Substitutions in a minibinder against archaeal ribosomal protein eL8

The binder covered a mixed surface of the archaeal large ribosomal subunit protein eL8, where helices rich in charged side chains lie beside loops that offer hydrophobic patches and exposed backbone. All structures and binding outcomes described here were computed, and none was measured in an experiment.

Target sequence: MPSYVKFDVSEDLEDQTFEAVETARATGELRIGTNEVTKAVERRNAELVVIAEDVEPPEIVMHLPAICEEKDIPFTFVGKKDDLGRACGIDVYAASVAISEAGDAEDMIEEITDKVKTLKTTE

Starting minibinder, 86 residues: SPEEEADEAFFERVMQEKVPPKLPEGGGGPPTEEQLAEAEANAKLVKGARIDQAIEAYFAKLSPEQRLKAAARYLRVSRELDRRAR

In silico complex, binder last:
Amino acid sequence: MPSYVKFDVSEDLEDQTFEAVETARATGELRIGTNEVTKAVERRNAELVVIAEDVEPPEIVMHLPAICEEKDIPFTFVGKKDDLGRACGIDVYAASVAISEAGDAEDMIEEITDKVKTLKTTE
Amino acid sequence: SPEEEADEAFFERVMQEKVPPKLPEGGGGPPTEEQLAEAEANAKLVKGARIDQAIEAYFAKLSPEQRLKAAARYLRVSRELDRRAR
């Protein structure tokens, strides 16, 4: 597990996360890519941050957990950046994504947030 | 330093480059206003992911020590450009 991956995410949580990203893409707003995510977090304009576990080199995304913690923004992980890009509806991979407006994903994000809070305290 | 200036110049350039809109292939006639607006919106969405690709390729060529320094410079440039855009 890369050093920036702070807790283990089950397949069910990963699937729920992809569904939330897809729903926010269709009905809300995404910030796609690590630079856009960083800006969204710094501005406190992010409801959930999703980080791929296979980013190499890890230095590209390793700051994200720390700034999310500083800004009190929940974050979670998905296994592959290719899958994350696909969930965003784009034809390239994405190392990270921020959901800046939930749209219809509001309840899904709340459930994901509760689950990751439990994972952080258990780990 | 020359290393710092090179990293910062690269980050500034890649973060400010435009992604041209991708219009539908094989469509008959000129694109509609709706197709142009959709292509422009998609280009904005994909720009951040393309920056990820460029950054990843740049970092891949660096040593571990250089990567840590470049990561700090990346965050600094990102914050500076964001402040200018406000």

Each variant was made from the best design so far, called the reference, and compared with it. Residues of eL8 are always marked as the target's, and all others belong to the binder.

The first variant combined Q16L in helix 1 with L45K in helix 2. Q16 had no lasting target contact, while L45 rested against target R25 and I32. With these substitutions, predicted affinity was about the same, and the reference stayed. L16 remained out of contact and K45 only grazed target I32, suggesting that the leucine's packing was not essential.

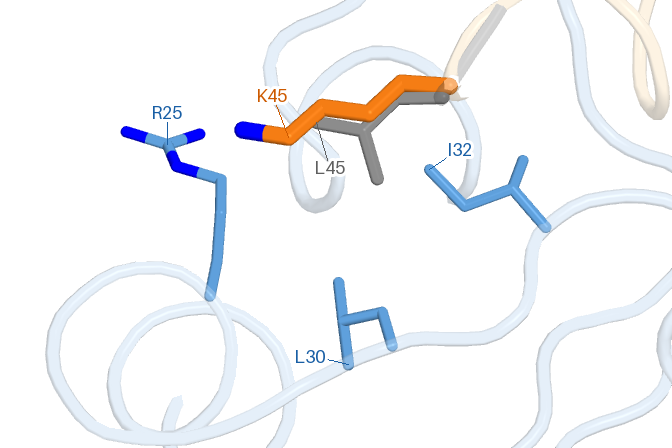
L45K beside target R25, L30 and I32, with the old side chain gray, the new one orange and target residues blue. Only one of the repeated predictions is pictured each time, with dashes for its possible hydrogen bonds; the text follows the consensus of the predictions, so the two can differ.

Next came L45W, Q53Y, A60Y and R67H. L45 lay against target R25 and I32, Q53 against target V92 and Y93, and R67 against target P57 and E59, while A60 brushed that proline. Compared with the reference, the variant ranked far lower for predicted binding. It could not be placed reliably on the target. Crowding by the new aromatic rings is plausible, but no contacts confirm it.

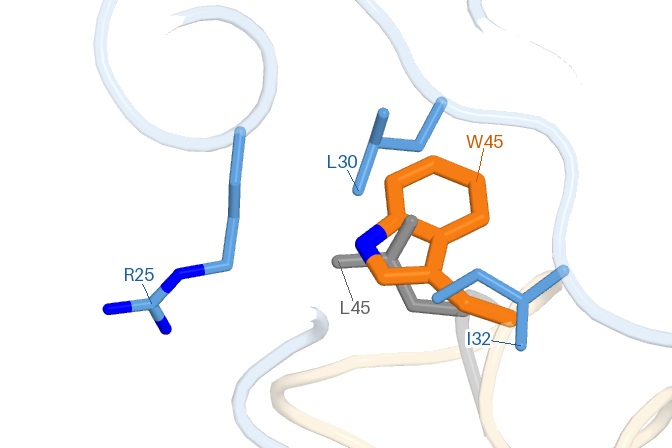
L45W with target R25, L30 and I32.

D52S was paired with R86Q. In helix 2, D52 sat against target G33 and hydrogen-bonded to the backbone of target T34 and A95, while the terminal R86 lay near the like charge of target R43. Grafting the pair onto the reference loosened its predicted grip. Both new residues made only glancing contacts. An aspartate can accept hydrogen bonds from backbone amides, and serine was probably too short to replace it.

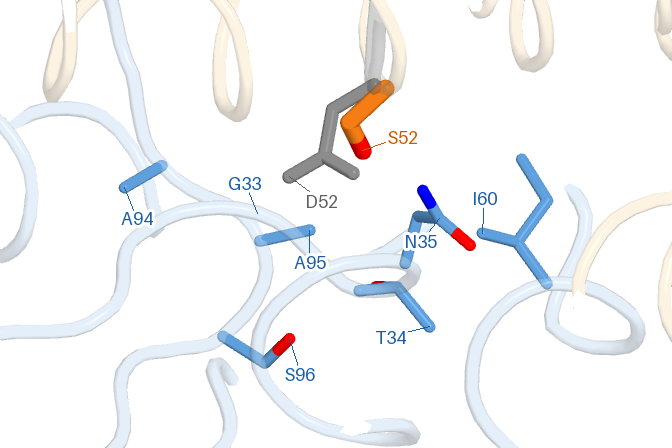
D52S with target G33, T34, I60 and A95.

Another variant carried A49V, R50K, E56F and D82Y. A49 and R50 skimmed the loop around target V92. Binder E56 contacted target E56 and I60, hydrogen-bonded to target Y93 and formed a salt bridge with target K81, while D82 touched target K39 and paired with target R43. This sequence was predicted to bind more loosely. V49, F56 and Y82 all found packing partners, and Y82 hydrogen-bonded to target N35, but this apparently did not repay the lost salt bridges.

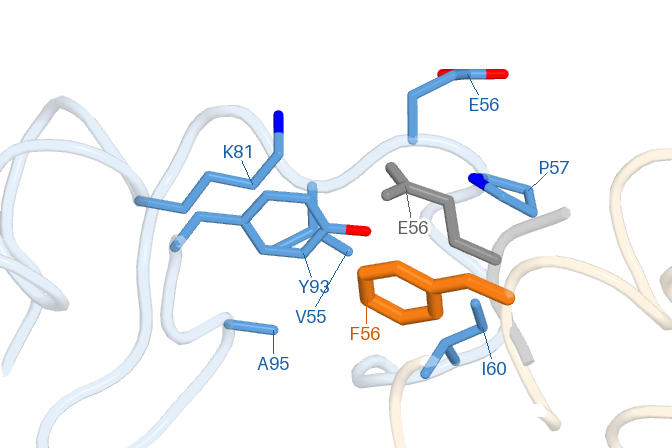
E56F with target V55, I60, K81 and Y93.

K22W, D52N, D82G and R86Y each replaced a charged residue. K22 and D82 had formed salt bridges with target D91 and R43 respectively, D52 had held the target backbone, and R86 had neighbored target R43. Of the two designs, the better predicted binder was the reference. The variant had no trustworthy bound model, so lost polar contacts are only a possible explanation.

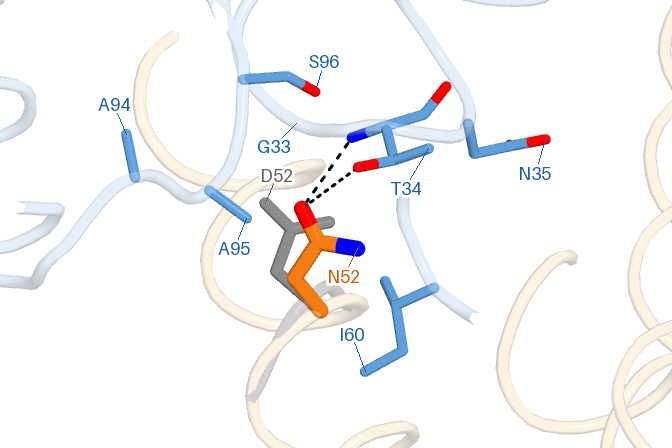
D52N with target G33, T34 and A95.

The following set was K22T, E56R, P64L and Y74P. K22 and E56 paired with target D91 and K81 respectively. In helix 3, P64 grazed target E59, and Y74 touched target T34 and hydrogen-bonded to the backbone of target N35. With these changes, predicted affinity fell sharply, and the binder's placement became uncertain. An arginine facing target K81 and a proline inside a helix are both reasonable suspects.

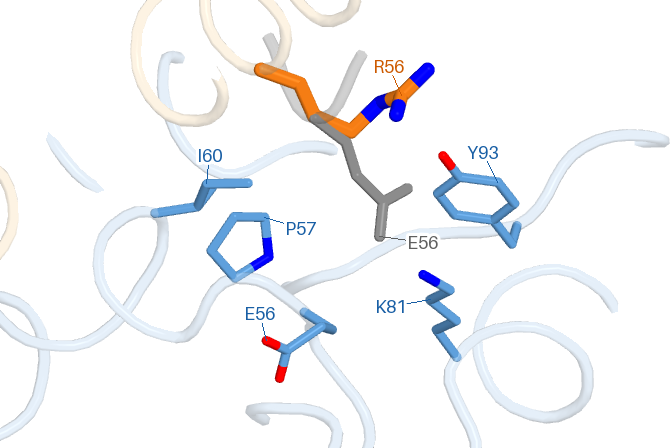
E56R, with the variant laid onto the earlier design's pose, near target E56, I60, K81 and Y93.

E12R, E38R, N42R and I55L were tried together. Only I55 had a steady partner, target I60. Set against the reference, the variant ranked higher for predicted binding and became the new reference. R42 reached from helix 2 to hydrogen-bond with the backbone of target G89 and form a salt bridge with target D91. L55 kept the contact with target I60, while R12 and R38 stayed free. The reach of R42 is the likeliest explanation, although it was not tested alone.

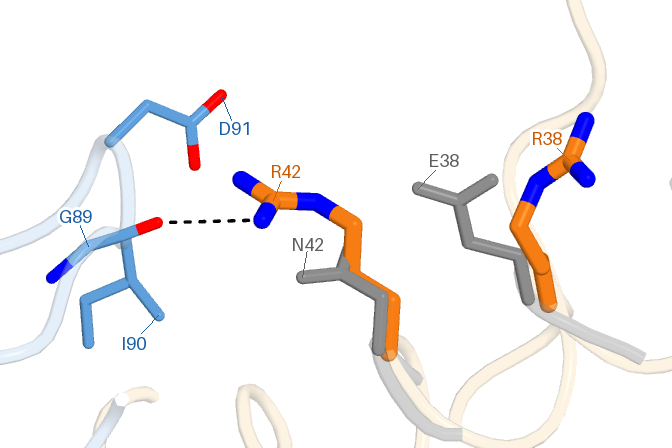
N42R and E38R with target G89, I90 and D91.

On that background came Q53H, A60L, Y74H and R79H. Q53 lay on target V92 and Y93, A60 grazed target P57, Y74 engaged target N35 and H63, and R79 paired with target E42. Adding these substitutions left the modelled grip essentially unchanged, and they were not kept. H53 gained a hydrogen bond to the backbone of target Y93 and L60 settled against target E56 and P57, while H74 and H79 kept only faint contacts. Gains and losses may have cancelled.

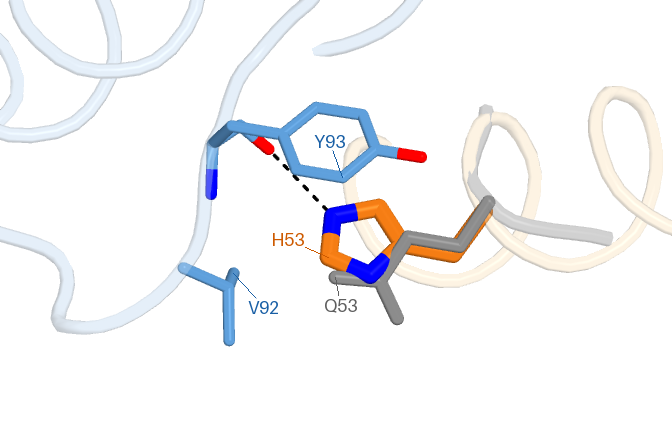
Q53H with target V92 and Y93.

M15T, A49M, L55E and L68Q followed. M15 brushed target N35, A49 sat loosely near target V92 and its neighbors, and L55 and L68 leaned on target I60 and M62 respectively. The resulting sequence bound more loosely in the prediction. M49 met target V92 and Q68 still reached target M62, but E55 left target I60, and D52 lost hydrogen bonds to target T34 and A95. A charge probably suited that hydrophobic spot poorly, and the larger M49 may have disturbed D52.

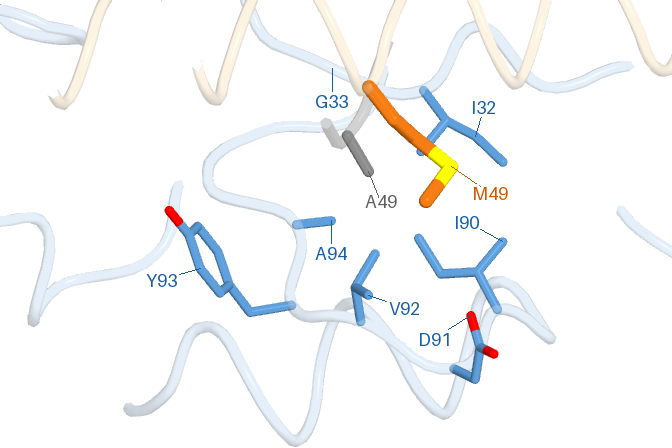
A49M with target I32, I90, V92 and A94.

The next variant contained R42G, A49L, I51W and L75P. R42 had held target G89 and D91, A49 had skimmed the same loop, I51 had touched target N35, and L75 had rested on target H63. Between reference and variant, the predictions favored the reference by far. No dependable complex emerged. Removing the arginine, adding bulk and putting proline into helix 3 could each have contributed.

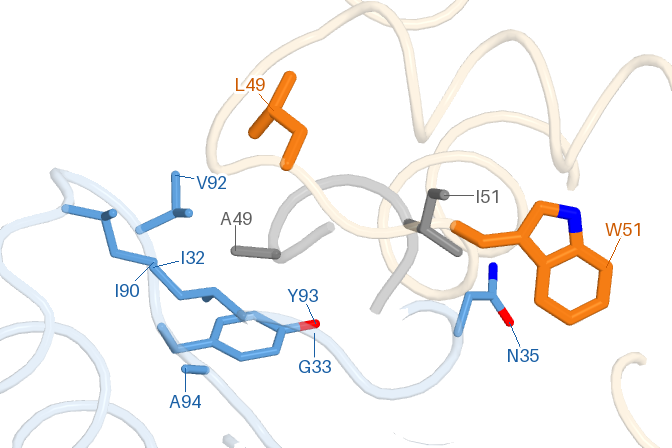
A49L and I51W with target I32, N35, V92 and A94.

R42G was also combined with A49G, D52M and F59L. Besides the loop contacts of R42 and A49, this involved the hydrogen bonds from D52 to target T34 and A95, and the packing of F59 over target P57, E59 and I60. For this variant, predicted binding strength shrank greatly. Its bound position was unresolved, though methionine cannot reproduce the aspartate's hydrogen bonds, and the glycines may have destabilized helix 2.

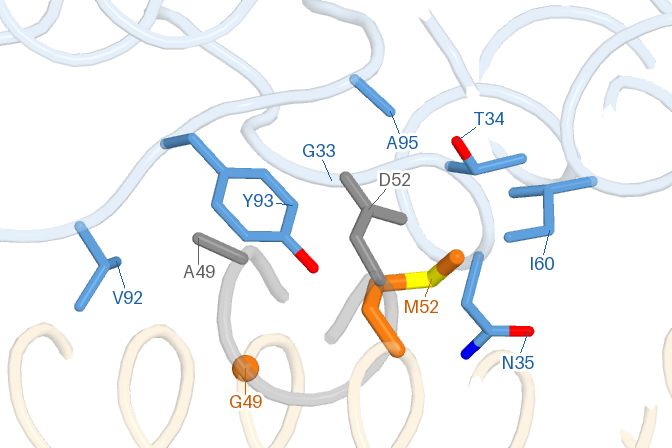
D52M and A49G with target G33, T34, V92 and A95.

Then came L45G, R50K, D52N and R67W. L45 contacted target I32, R50 grazed target V92, D52 bonded to target T34 and A95, and R67 lay along target P57 and E59. With these substitutions, expected affinity dropped steeply. The model was too uncertain to show new contacts. Even asparagine may be a poor substitute for D52, since it trades an acceptor oxygen for a donor group, but the other changes cloud that inference.

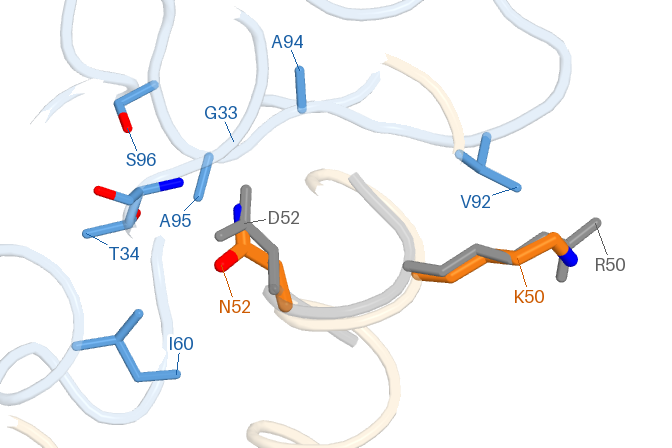
D52N and R50K with target T34, V92 and A95.

R67H and Y74Q both altered helix 3, where R67 touched target P57 and E59 and Y74 engaged target N35 and H63. Benchmarked against the reference, the variant ranked higher for predicted binding, and both substitutions were carried forward. H67 kept the same partners, and Q74 only brushed target T34 and I60. Elsewhere, binder E56 gained a hydrogen bond to the backbone of target E56. The contacts at the substituted positions do not explain the gain.

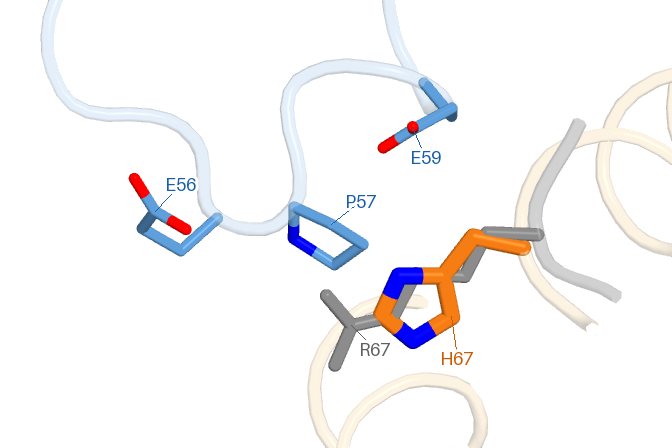
R67H with target E56, P57 and E59.

This reference received R42I, E56N, R79F and D82G. R42 bonded to the backbone of target G89, while E56, R79 and D82 formed salt bridges with target K81, E42 and R43 respectively. Introducing the set greatly weakened the predicted grip. The binder shifted, I42 lost contact, N56 kept only the bond to the backbone of target E56, and F79 moved onto target H63. Losing charge pairs on both helices probably contributed.

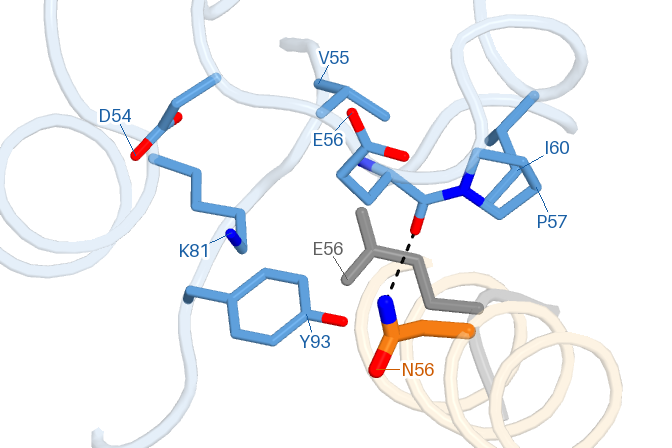
E56N with target E56, I60, K81 and Y93.

M15N, R42Q, G48A and H67R came next. M15 touched target N35, R42 bonded to target G89, G48 lay lightly against target I32, G33 and E36, and H67 contacted target P57 and E59. The sequence was predicted to bind far more loosely. Each new residue kept its predecessor's partners, so the contacts offer little explanation. Q53 did lose target V92 and binder E56 lost target E56, perhaps because the methyl group of A48 nudged helix 2.

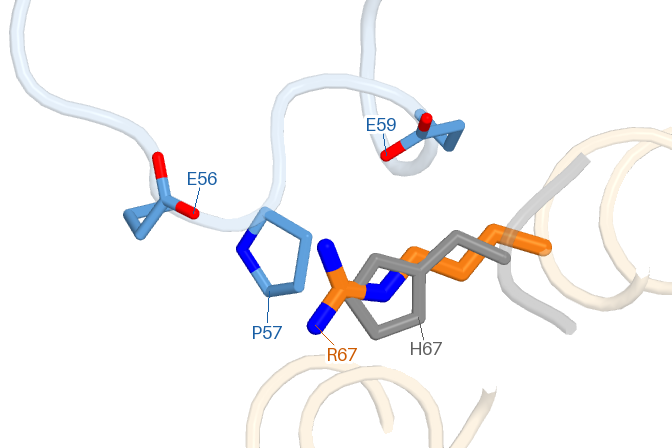
H67R with target E56, P57 and E59.

Another combination was E33P, L55M, H67R and Q74I. E33 had no steady partner, L55 rested on target I60, H67 lay on target P57 and E59, and Q74 grazed target T34 and I60. Of the two designs, the better predicted binder was the variant, which became the reference. M55 and R67 kept those partners, P33 and I74 made no lasting contact, and F59 regained target E59. Flexible methionine may fit target I60 better, but the cause was not isolated. Since H67R appeared in both a loss and a gain, it was unlikely to explain both.

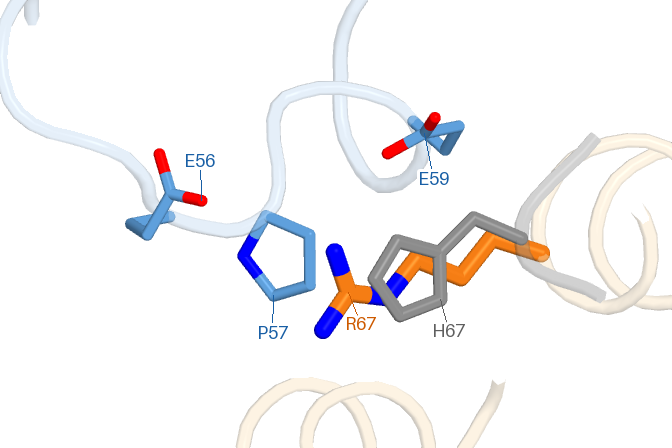
H67R with target E56, P57 and E59.

F11Y, Q53D, E56I and L75K were then introduced. F11 brushed target N35, Q53 covered target V92 and Y93, E56 held partners including target K81 and Y93, and L75 leaned on target H63. The computed strength of binding shrank markedly. Y11 hydrogen-bonded to target N35, but D53 and K75 hardly reached their partners, I56 retained only target I60, and D52 lost its bond to target A95. Loss of the glutamate's polar contacts was again a likely factor.

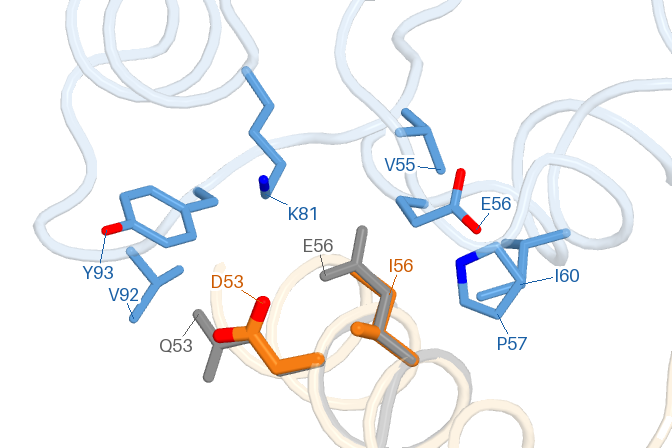
E56I and Q53D with target I60, K81, V92 and Y93.

L75F and D82T changed helix 3, where L75 contacted target H63 and D82 touched target K39 and paired with target R43. With this pair, predicted affinity fell a long way. F75 reached target T38 as well as H63, and T82 lay against target K39 and R43 without a salt bridge. The missing charge may have mattered, or the ring may have fitted poorly.

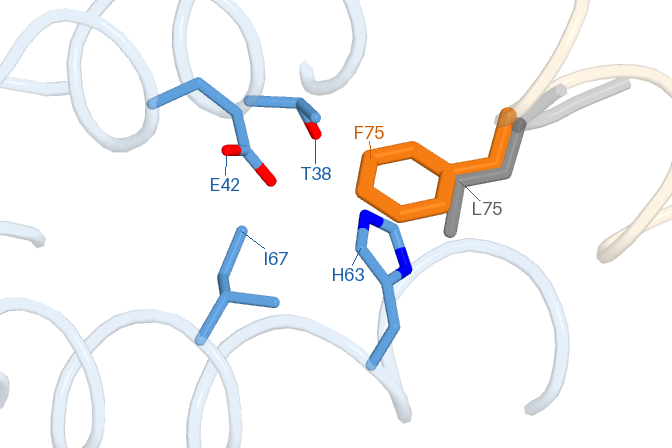
L75F with target T38, E42, H63 and I67.

The best design overall was the reference established by E33P, L55M, H67R and Q74I. It differed from the start by E12R, E33P, E38R, N42R, I55M and Y74I, ranked far higher for predicted binding, and had a confidently modelled interface.

Final sequence: SPEEEADEAFFRRVMQEKVPPKLPEGGGGPPTPEQLARAEARAKLVKGARIDQAMEAYFAKLSPEQRLKAAARILRVSRELDRRAR

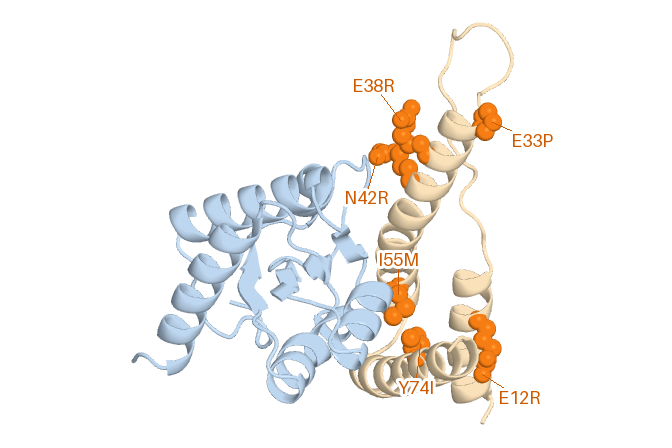
The final complex, with the target pale blue, the binder pale orange and side chains that differ from the start shown as orange spheres.

Against this surface, the predictions favored a binder anchored by acidic side chains on helix 2: D52 hydrogen-bonding to target T34 and A95, and E56 engaging target K81 and Y93. Every variant that replaced either ranked lower, although always with other substitutions present. Around them, the favored designs had arginine at 42 reaching the backbone of target G89, small residues at 48 and 49, Q53 over target V92 and Y93, a hydrophobic residue such as methionine at 55 against target I60, and F59 over target P57 and I60.

On helix 3, the predictions favored L75 against target H63 and D82 paired with target R43, accompanied by S78 bonding to target N35 and R79 pairing with target E42. Position 67 accepted arginine or histidine, and position 74 did not need its tyrosine. The changes to avoid, as far as combined substitutions can show, were trading the acidic anchors for neutral packing, placing a charge at 55, enlarging 48 or 49, and introducing proline or glycine where the helices meet the target.